# A nanobody against a PRD domain-containing protein

The binder covers a mostly helical surface, where aliphatic and aromatic side chains lie among charged ones, on a PRD domain-containing protein from *Tetragenococcus halophilus*. Every structure and binding effect described here is predicted by computation, and none is measured.

The target, possibly a single domain of that protein: MHSSQLATLINRAIEIIEYHYQMTLDQNSVNYIRFNTHLRYFILRQLNQEKEPKTVDEQLIEVVKNNYRKAYQAAEKVGKMIEAKQGAEVNNDELFYLTLHINRVTERQN

The starting nanobody: DVQLQASGGGSVQAGGSLRLSCVASQNLSIFEQLGWYRQVPGSQRERVALIVQEIIVYAGSVEGRFTISRDNAKNSIYLQMNNLKPEDSAVYYCRADGSGSYWGQGTQVTVSS

The predicted pose of the binder on its target:
Amino acid sequence: MHSSQLATLINRAIEIIEYHYQMTLDQNSVNYIRFNTHLRYFILRQLNQEKEPKTVDEQLIEVVKNNYRKAYQAAEKVGKMIEAKQGAEVNNDELFYLTLHINRVTERQN
Amino acid sequence: DVQLQASGGGSVQAGGSLRLSCVASQNLSIFEQLGWYRQVPGSQRERVALIVQEIIVYAGSVEGRFTISRDNAKNSIYLQMNNLKPEDSAVYYCRADGSGSYWGQGTQVTVSS
């Protein structure tokens, strides 16, 4: 029962990221395909109100926030969009992983 | 599914060195985090060294003594452990985390004084 909600939220999240980075993501890249999969499961967990957070220690969260700051800011914007539409808070473990996924999909590959 | 095979543990005198290896069944580029944890019986697994995309993070107790590295061609990560201390004795587990979280079977490190 989530298929149209899921597609809408995925598209909105991608728009947020693309505006934040002033770029268009390459939908044919391995990194995009992988990112889209991660994003889909992230949103499904929020829609289903699933409580399966991984425990990420706070030191590691701070290191990632500080080193991947642009990606963290994008993850926050996506998280706020989800919270606004679904009413459920997005926890810090979810933002940590979303930050890494965004950073990967927005980086140039060597 | 992803398989991780850890090796290189053993017994060594304090001040000695060991090198741990972990071979993944898949390309390392699909993972967001790669690294090593350790566990003493009765305690939680603790982080030792991680590669988080391009960031390397060490536990304070091992910084300057341990070095994590990777070889993408061999699908392998390594932990070079120098100046070993008795408190480094533990089972060492490699971890790869991305779309799922995967652990190696563990390799025992025992450091005698």
């Amino acid at each position: 029962m989530h298929s149209s909600q899921l597609a809408t939220l995925i598209n909105r999240a991608i728009e947020i990221i693309e505006y934040h980075y002033q770029m268009t993501l390459d939908q044919n890249s391995v990194n995009y395909i992988r990112f889209n999969t991660h994003l889909r499961y992230f949103i499904l967990r929020q829609l289903n109100q699933e409580k399966e957070p991984k425990t990420v220690d706070e030191q590691l969260i701070e290191v990632v926030k500080n080193n991947y700051r642009k990606a963290y800011q994008a993850a926050e914007k996506v998280g706020k969009m989800i919270e606004a539409k679904q009413g459920a808070e997005v926890n810090n473990d979810e933002l940590f992983y979303l930050t890494l996924h965004i950073n990967r999909v927005t980086e140039r590959q060597n | 599914d992803v398989q991780l095979q850890a090796s290189g543990g053993g017994s060594v005198q304090a001040g000695g060195s060991l090198r741990l290896s972990c071979v993944a069944s898949q390309n390392l580029s699909i993972f967001e985090q790669l690294g090593w944890y350790r566990q003493v019986p009765g305690s939680q697994r603790e982080r030792v060294a991680l590669i988080v995309q391009e960031i390397i993070v060490y536990a304070g107790s091992v910084e300057g003594r341990f070095t994590i590295s990777r070889d993408n061609a061999k699908n392998s990560i390594y932990l070079q452990m120098n100046n070993l201390k008795p408190e480094d004795s533990a089972v060492y587990y490699c971890r790869a985390d991305g779309s799922g979280s995967y652990w190696g079977q563990g390799t025992q490190v025992t450091v005698s004084s």

Numbering is sequential along each chain, with no antibody scheme. Substitutions are always in the binder, and each variant is compared with its parent, the best design so far.

## Around the three binding loops

In CDR3, D97 hydrogen-bonds to target Y97. What does D97L do? The predicted effect is negative. Leucine only grazes the tyrosine, which suggests that its nonpolar surface cannot make up for the lost bond.

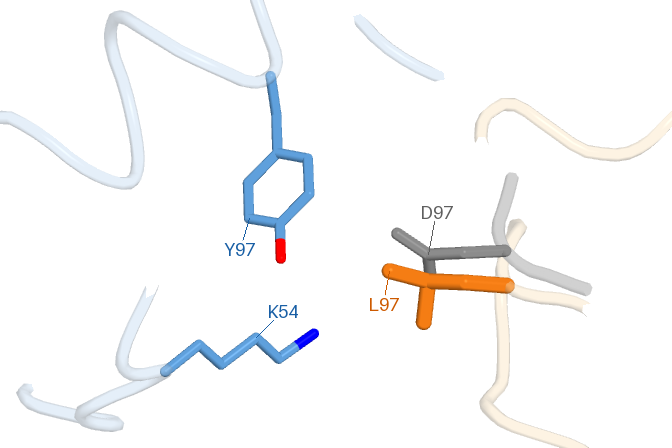
D97L beside target K54 and Y97, with the old side chain gray, the new one orange and target residues blue. Only one of the repeated predictions is pictured each time, with dashes for its possible hydrogen bonds; a bond that most other predictions lack is treated as absent in the text.

I30 in CDR1 just brushes target R34. How does I30W compare? The variant is level with its parent by the score. Tryptophan makes equally little contact, so its extra bulk appears to go unused.

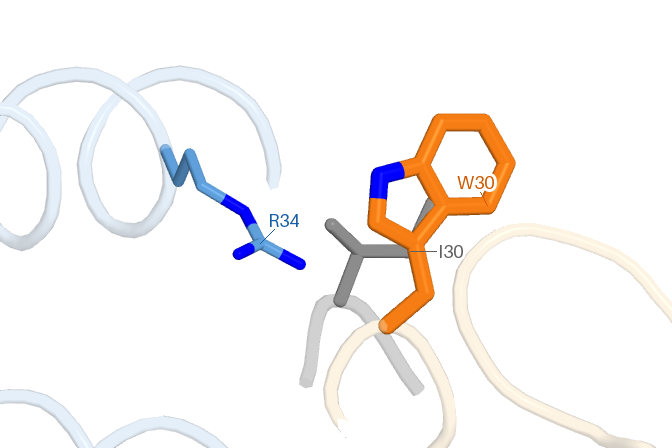
I30W beside target R34.

What follows from I55V, which shortens a CDR2 side chain resting on target V63, N67 and Y68? The modelled interaction is about unchanged. Valine keeps N67 and Y68 but loses V63, a loss perhaps offset by binder R47 meeting target L60 and binder V52 meeting target F96.

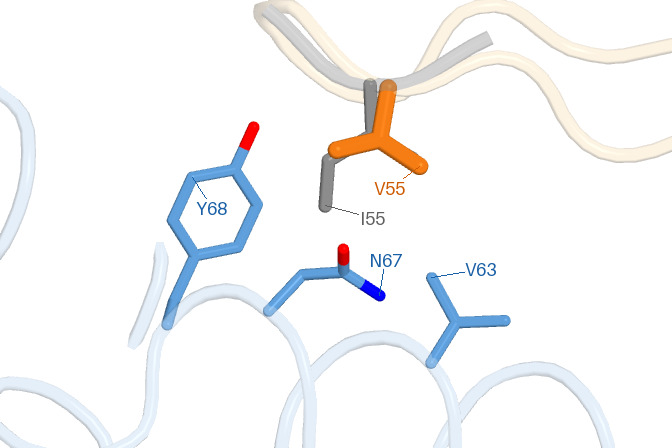
I55V with target V63, N67 and Y68.

S99 in CDR3 hardly reaches target H38. Does S99Y change anything? The predicted effect is neutral. Tyrosine does lie against the histidine, but that contact seems to be worth little.

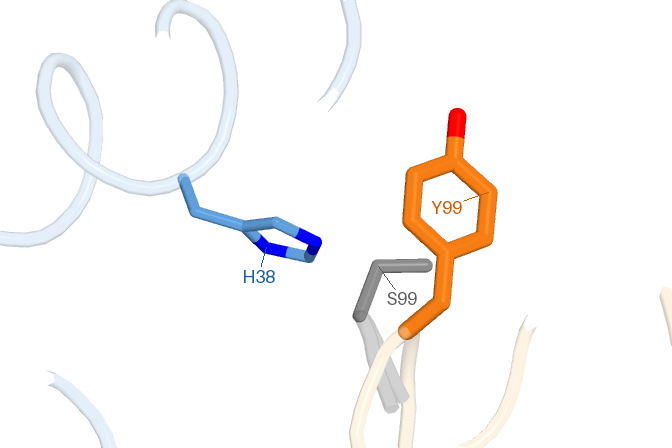
S99Y beside target H38.

Its neighbour G100 has no stable contact with the target. What about G100S? The score hardly moves. Serine makes no lasting contact either, which probably explains the tolerance.

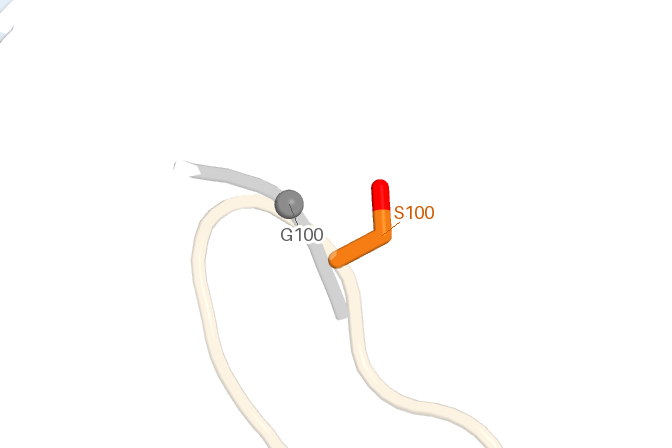
G100S, with no target residue close enough to draw.

V57 in CDR2 skims target L60 and V63. How does V57R fare? It is predicted to destabilize the complex. Arginine settles against V63, while binder E32 loses its salt bridge to target R104. That loss, or a charge placed by a nonpolar patch, may be responsible.

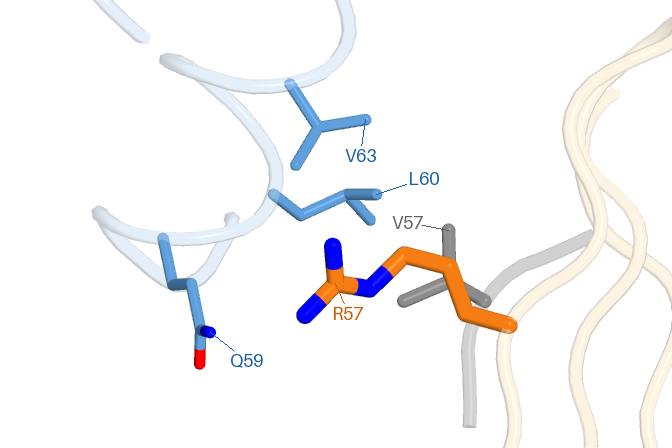
V57R with target Q59, L60 and V63.

S101 in CDR3 makes no persistent target contact. What is the effect of S101D? The modelled interaction gets stronger, and this variant becomes the parent. Aspartate lies against target K54, where opposite charges may help even though no salt bridge appears. Binder E32 also gains a hydrogen bond to target H101 and packs against R104.

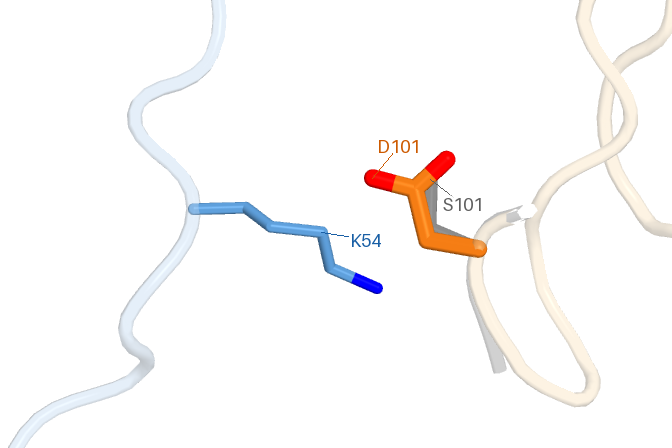
S101D beside target K54.

## CDR2 on the target's helices

L50 rests on target L60. What happens when L50I swaps it for its isomer? The variant is inferior by the score. Isoleucine still meets L60, and binder V52 now does too, so the contacts do not explain the result. Branching closer to the backbone may fit less well.

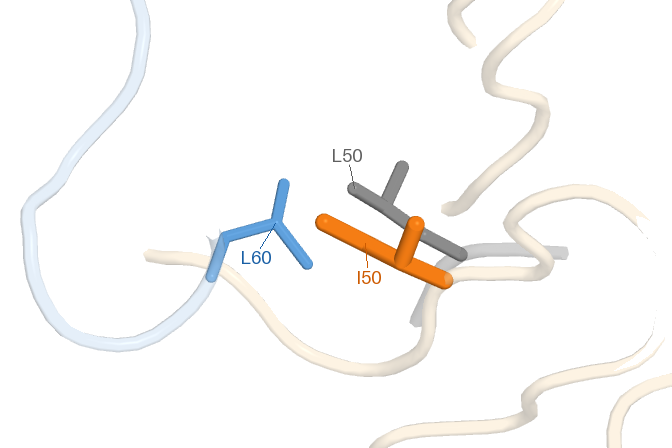
L50I beside target L60.

Q53 lies against target Y68 and L100, and hydrogen-bonds to target N103 and the L100 backbone. What does Q53D bring? The predicted effect is strongly negative. Aspartate keeps Y68 and forms a salt bridge with target R104, but both hydrogen bonds disappear, as does binder E32's bridge to that arginine. Shorter than glutamine and unable to donate a side-chain hydrogen bond, it probably cannot serve the same partners and may compete with E32.

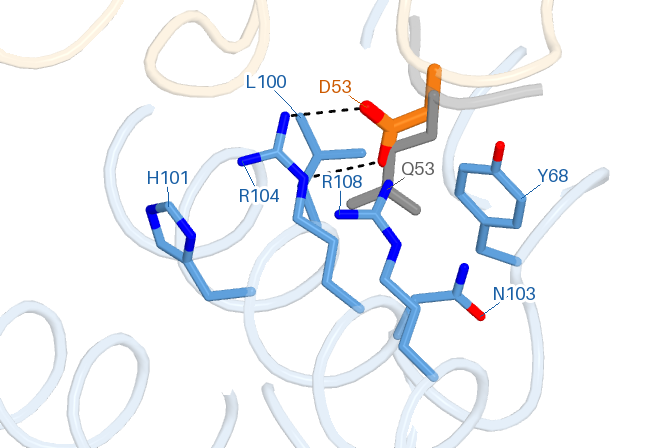
Q53D with target Y68, L100, H101, N103, R104 and R108.

## The edge near target R34 and H38

S99 still only grazes target H38. How does S99R turn out? The modelled interaction gets weaker. Arginine finds no steady partner, and in the binder, I30 leaves target R34 while F31 loses its backbone hydrogen bond to target R104. Since tyrosine is tolerated, charge is a likelier cause than bulk.

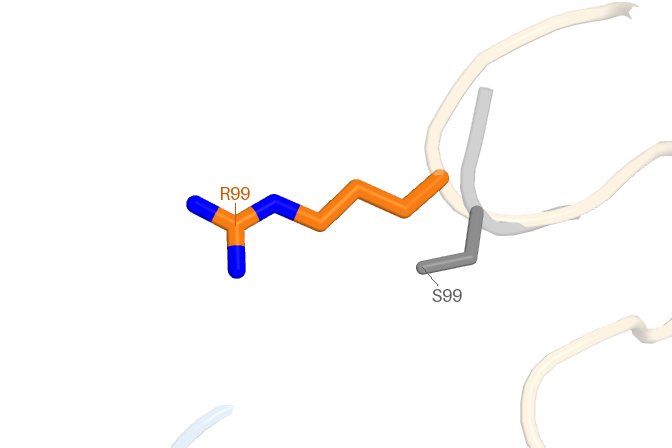
S99R, with the old binder laid onto the new pose and no target residue close enough to draw.

What of the opposite charge, S99E, in place of the same lightly touching serine? The predicted effect is neutral. Glutamate reaches target H38, as tyrosine does, and again the contact seems to add little.

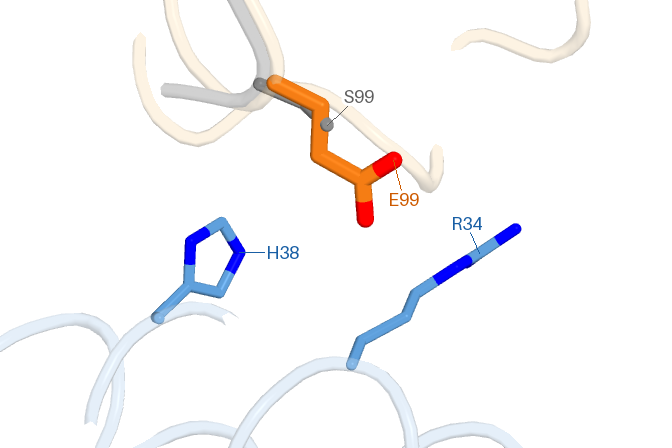
S99E with target R34 and H38.

In the current parent, I30 leans on target R34. What does I30K do? It is predicted to destabilize the complex. A backbone hydrogen bond to R34 replaces the packing, and binder E32 and D97 stop packing against target R104 and Y97, respectively. Repulsion between lysine and arginine is plausible, given that uncharged tryptophan is tolerated.

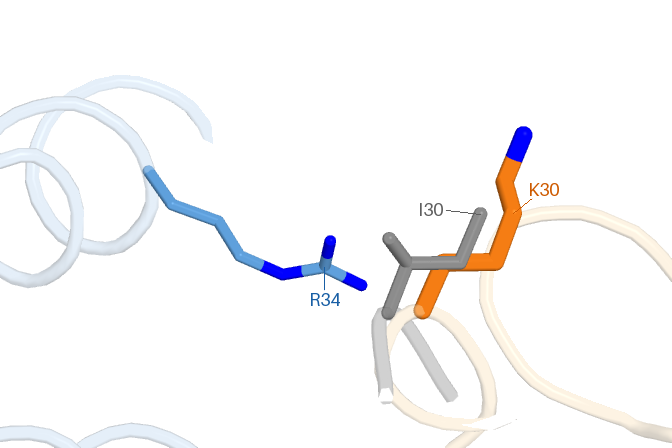
I30K beside target R34.

## CDR1 between target F96 and R104

E32 nestles against target L100, H101 and R104, with a hydrogen bond to the histidine and a salt bridge to the arginine. How does E32W compare? It is inferior by the score. Tryptophan lies on target F96, Y97 and L100, but both polar links vanish, along with binder F31's backbone bond to R104. The aromatic contacts apparently do not repay those losses.

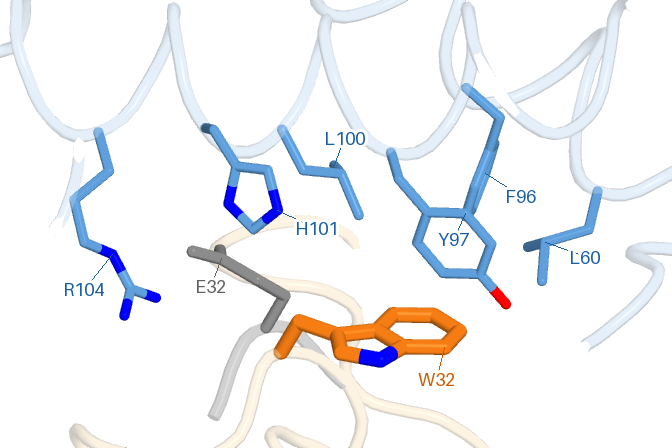
E32W with target L60, F96, Y97, L100, H101 and R104.

Q33 now makes only glancing contact with target L60, F96 and Y97. What comes of Q33L? It is predicted to stabilize the complex, and it joins S101D in the new parent. Leucine rests on F96, and a nonpolar side chain probably suits these surroundings better than an amide. Elsewhere, binder V57 meets target L60 and binder R95 hydrogen-bonds to the backbone of target T55, though binder Q53 and I55 lose some packing.

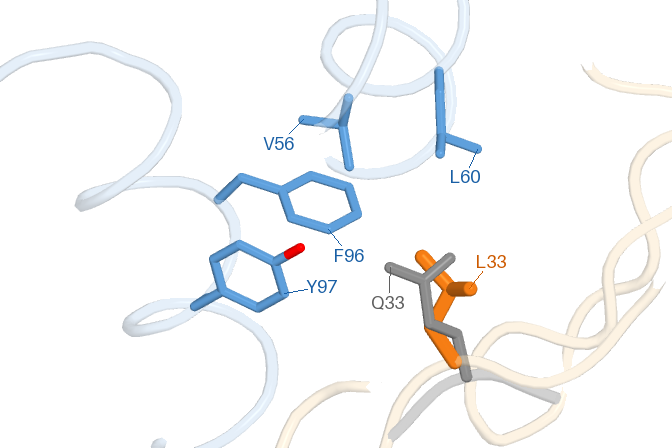
Q33L with target V56, L60, F96 and Y97.

F31 hydrogen-bonds to target R104 through its backbone. How does F31R fare? The predicted effect is negative. The bond survives and no other contact changes, leaving the result unexplained. Phenylalanine may help to shape the loop, or the added positive charge may be unwelcome.

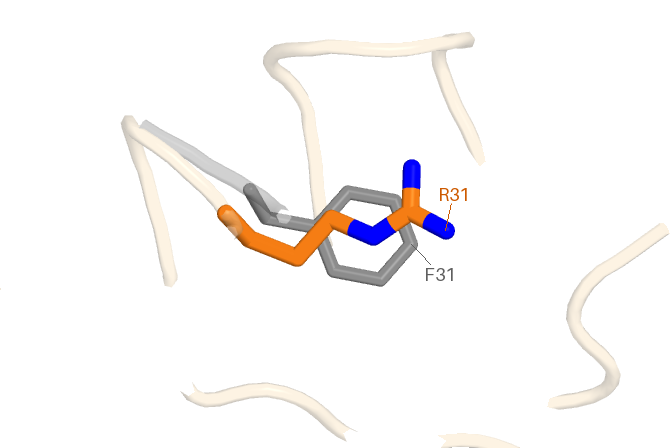
F31R, with no target residue close enough to draw.

## From target T55 to Y68

R95 in CDR3 hydrogen-bonds to the backbone of target T55. What happens with R95G? The modelled interaction gets much weaker. Glycine has no stable target contact, and binder D97 trades its packing and original hydrogen bond with target Y97 for a backbone bond. Arginine may both anchor CDR3 and hold its shape, which flexible glycine would do poorly.

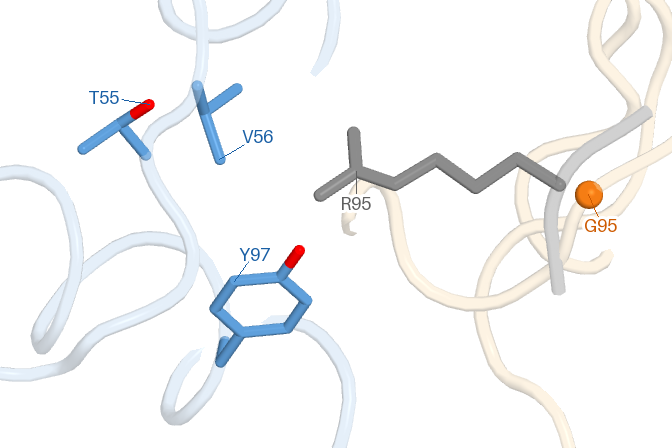
R95G with target T55, V56 and Y97.

L50 still sits against target L60. What does L50R do there? The variant is far inferior by the score. Arginine keeps L60 and adds a salt bridge to target D57 and a hydrogen bond to target Q59. However, binder L33 leaves target F96, and binder V52 loses its backbone bond to target Y68. Together with the isoleucine result, this suggests that the position is sensitive to shape, and that new polar bonds cannot rescue a poor fit.

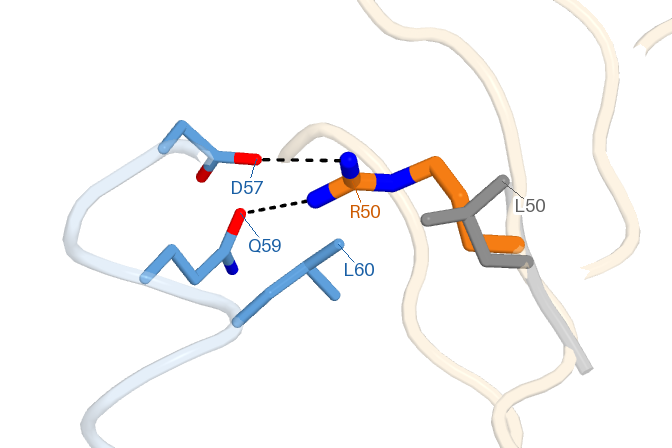
L50R with target D57, Q59 and L60.

V52 lies against target L100, and its backbone hydrogen-bonds to target Y68. What is the effect of V52N? It is predicted to destabilize the complex greatly. The model cannot place this binder with confidence, so no new contacts can be described. A polar amide may be poorly accommodated among the nonpolar side chains here.

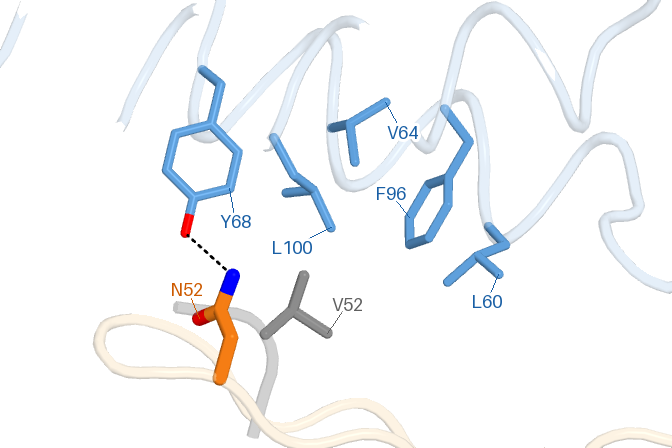
V52N with target L60, V64, Y68, F96 and L100.

## What the target wants from a binder

The best design carries Q33L and S101D. It is far superior to the start by the score, and its interface is predicted with confidence.

Its sequence: DVQLQASGGGSVQAGGSLRLSCVASQNLSIFELLGWYRQVPGSQRERVALIVQEIIVYAGSVEGRFTISRDNAKNSIYLQMNNLKPEDSAVYYCRADGSGDYWGQGTQVTVSS

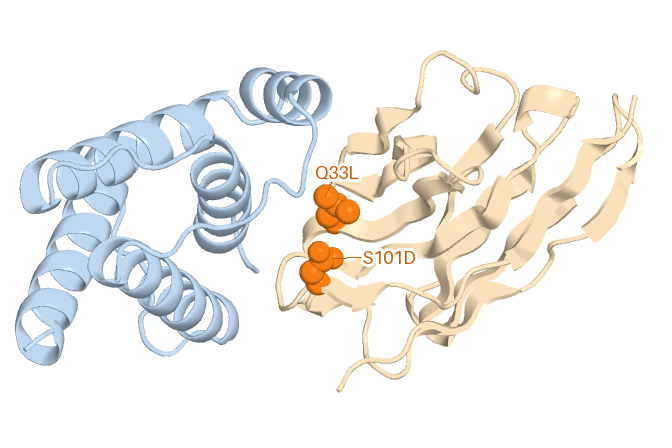
The final complex, with the target pale blue, the binder pale orange and the side chains that differ from the start as orange spheres.

The predictions favor compact nonpolar side chains over the target's hydrophobic patch: binder L33 on F96, L50 on L60 and V52 on L100. Binder position 55, against target N67 and Y68, accepts isoleucine or valine.

Around that patch, they favor particular polar partners. Binder E32 supplies an acid for target H101 and R104, and Q53 supplies an amide for target N103 and the L100 backbone. Binder R95 reaches the backbone of target T55, and D97 bonds to target Y97. Aspartate is preferred to serine at binder position 101, although its contact with target K54 is not a steady feature of the final model. The framework's R47 pairs with target D57 and Q59, but its contribution is untested.

Binder positions 30, 99 and 100 tolerate some changes without predicted gain. The predictions disfavor added positive charge at binder positions 30, 31, 50, 57 and 99, asparagine in place of V52, and even isoleucine in place of L50. They also argue against giving up the existing polar bonds for hydrophobic bulk or a new salt bridge.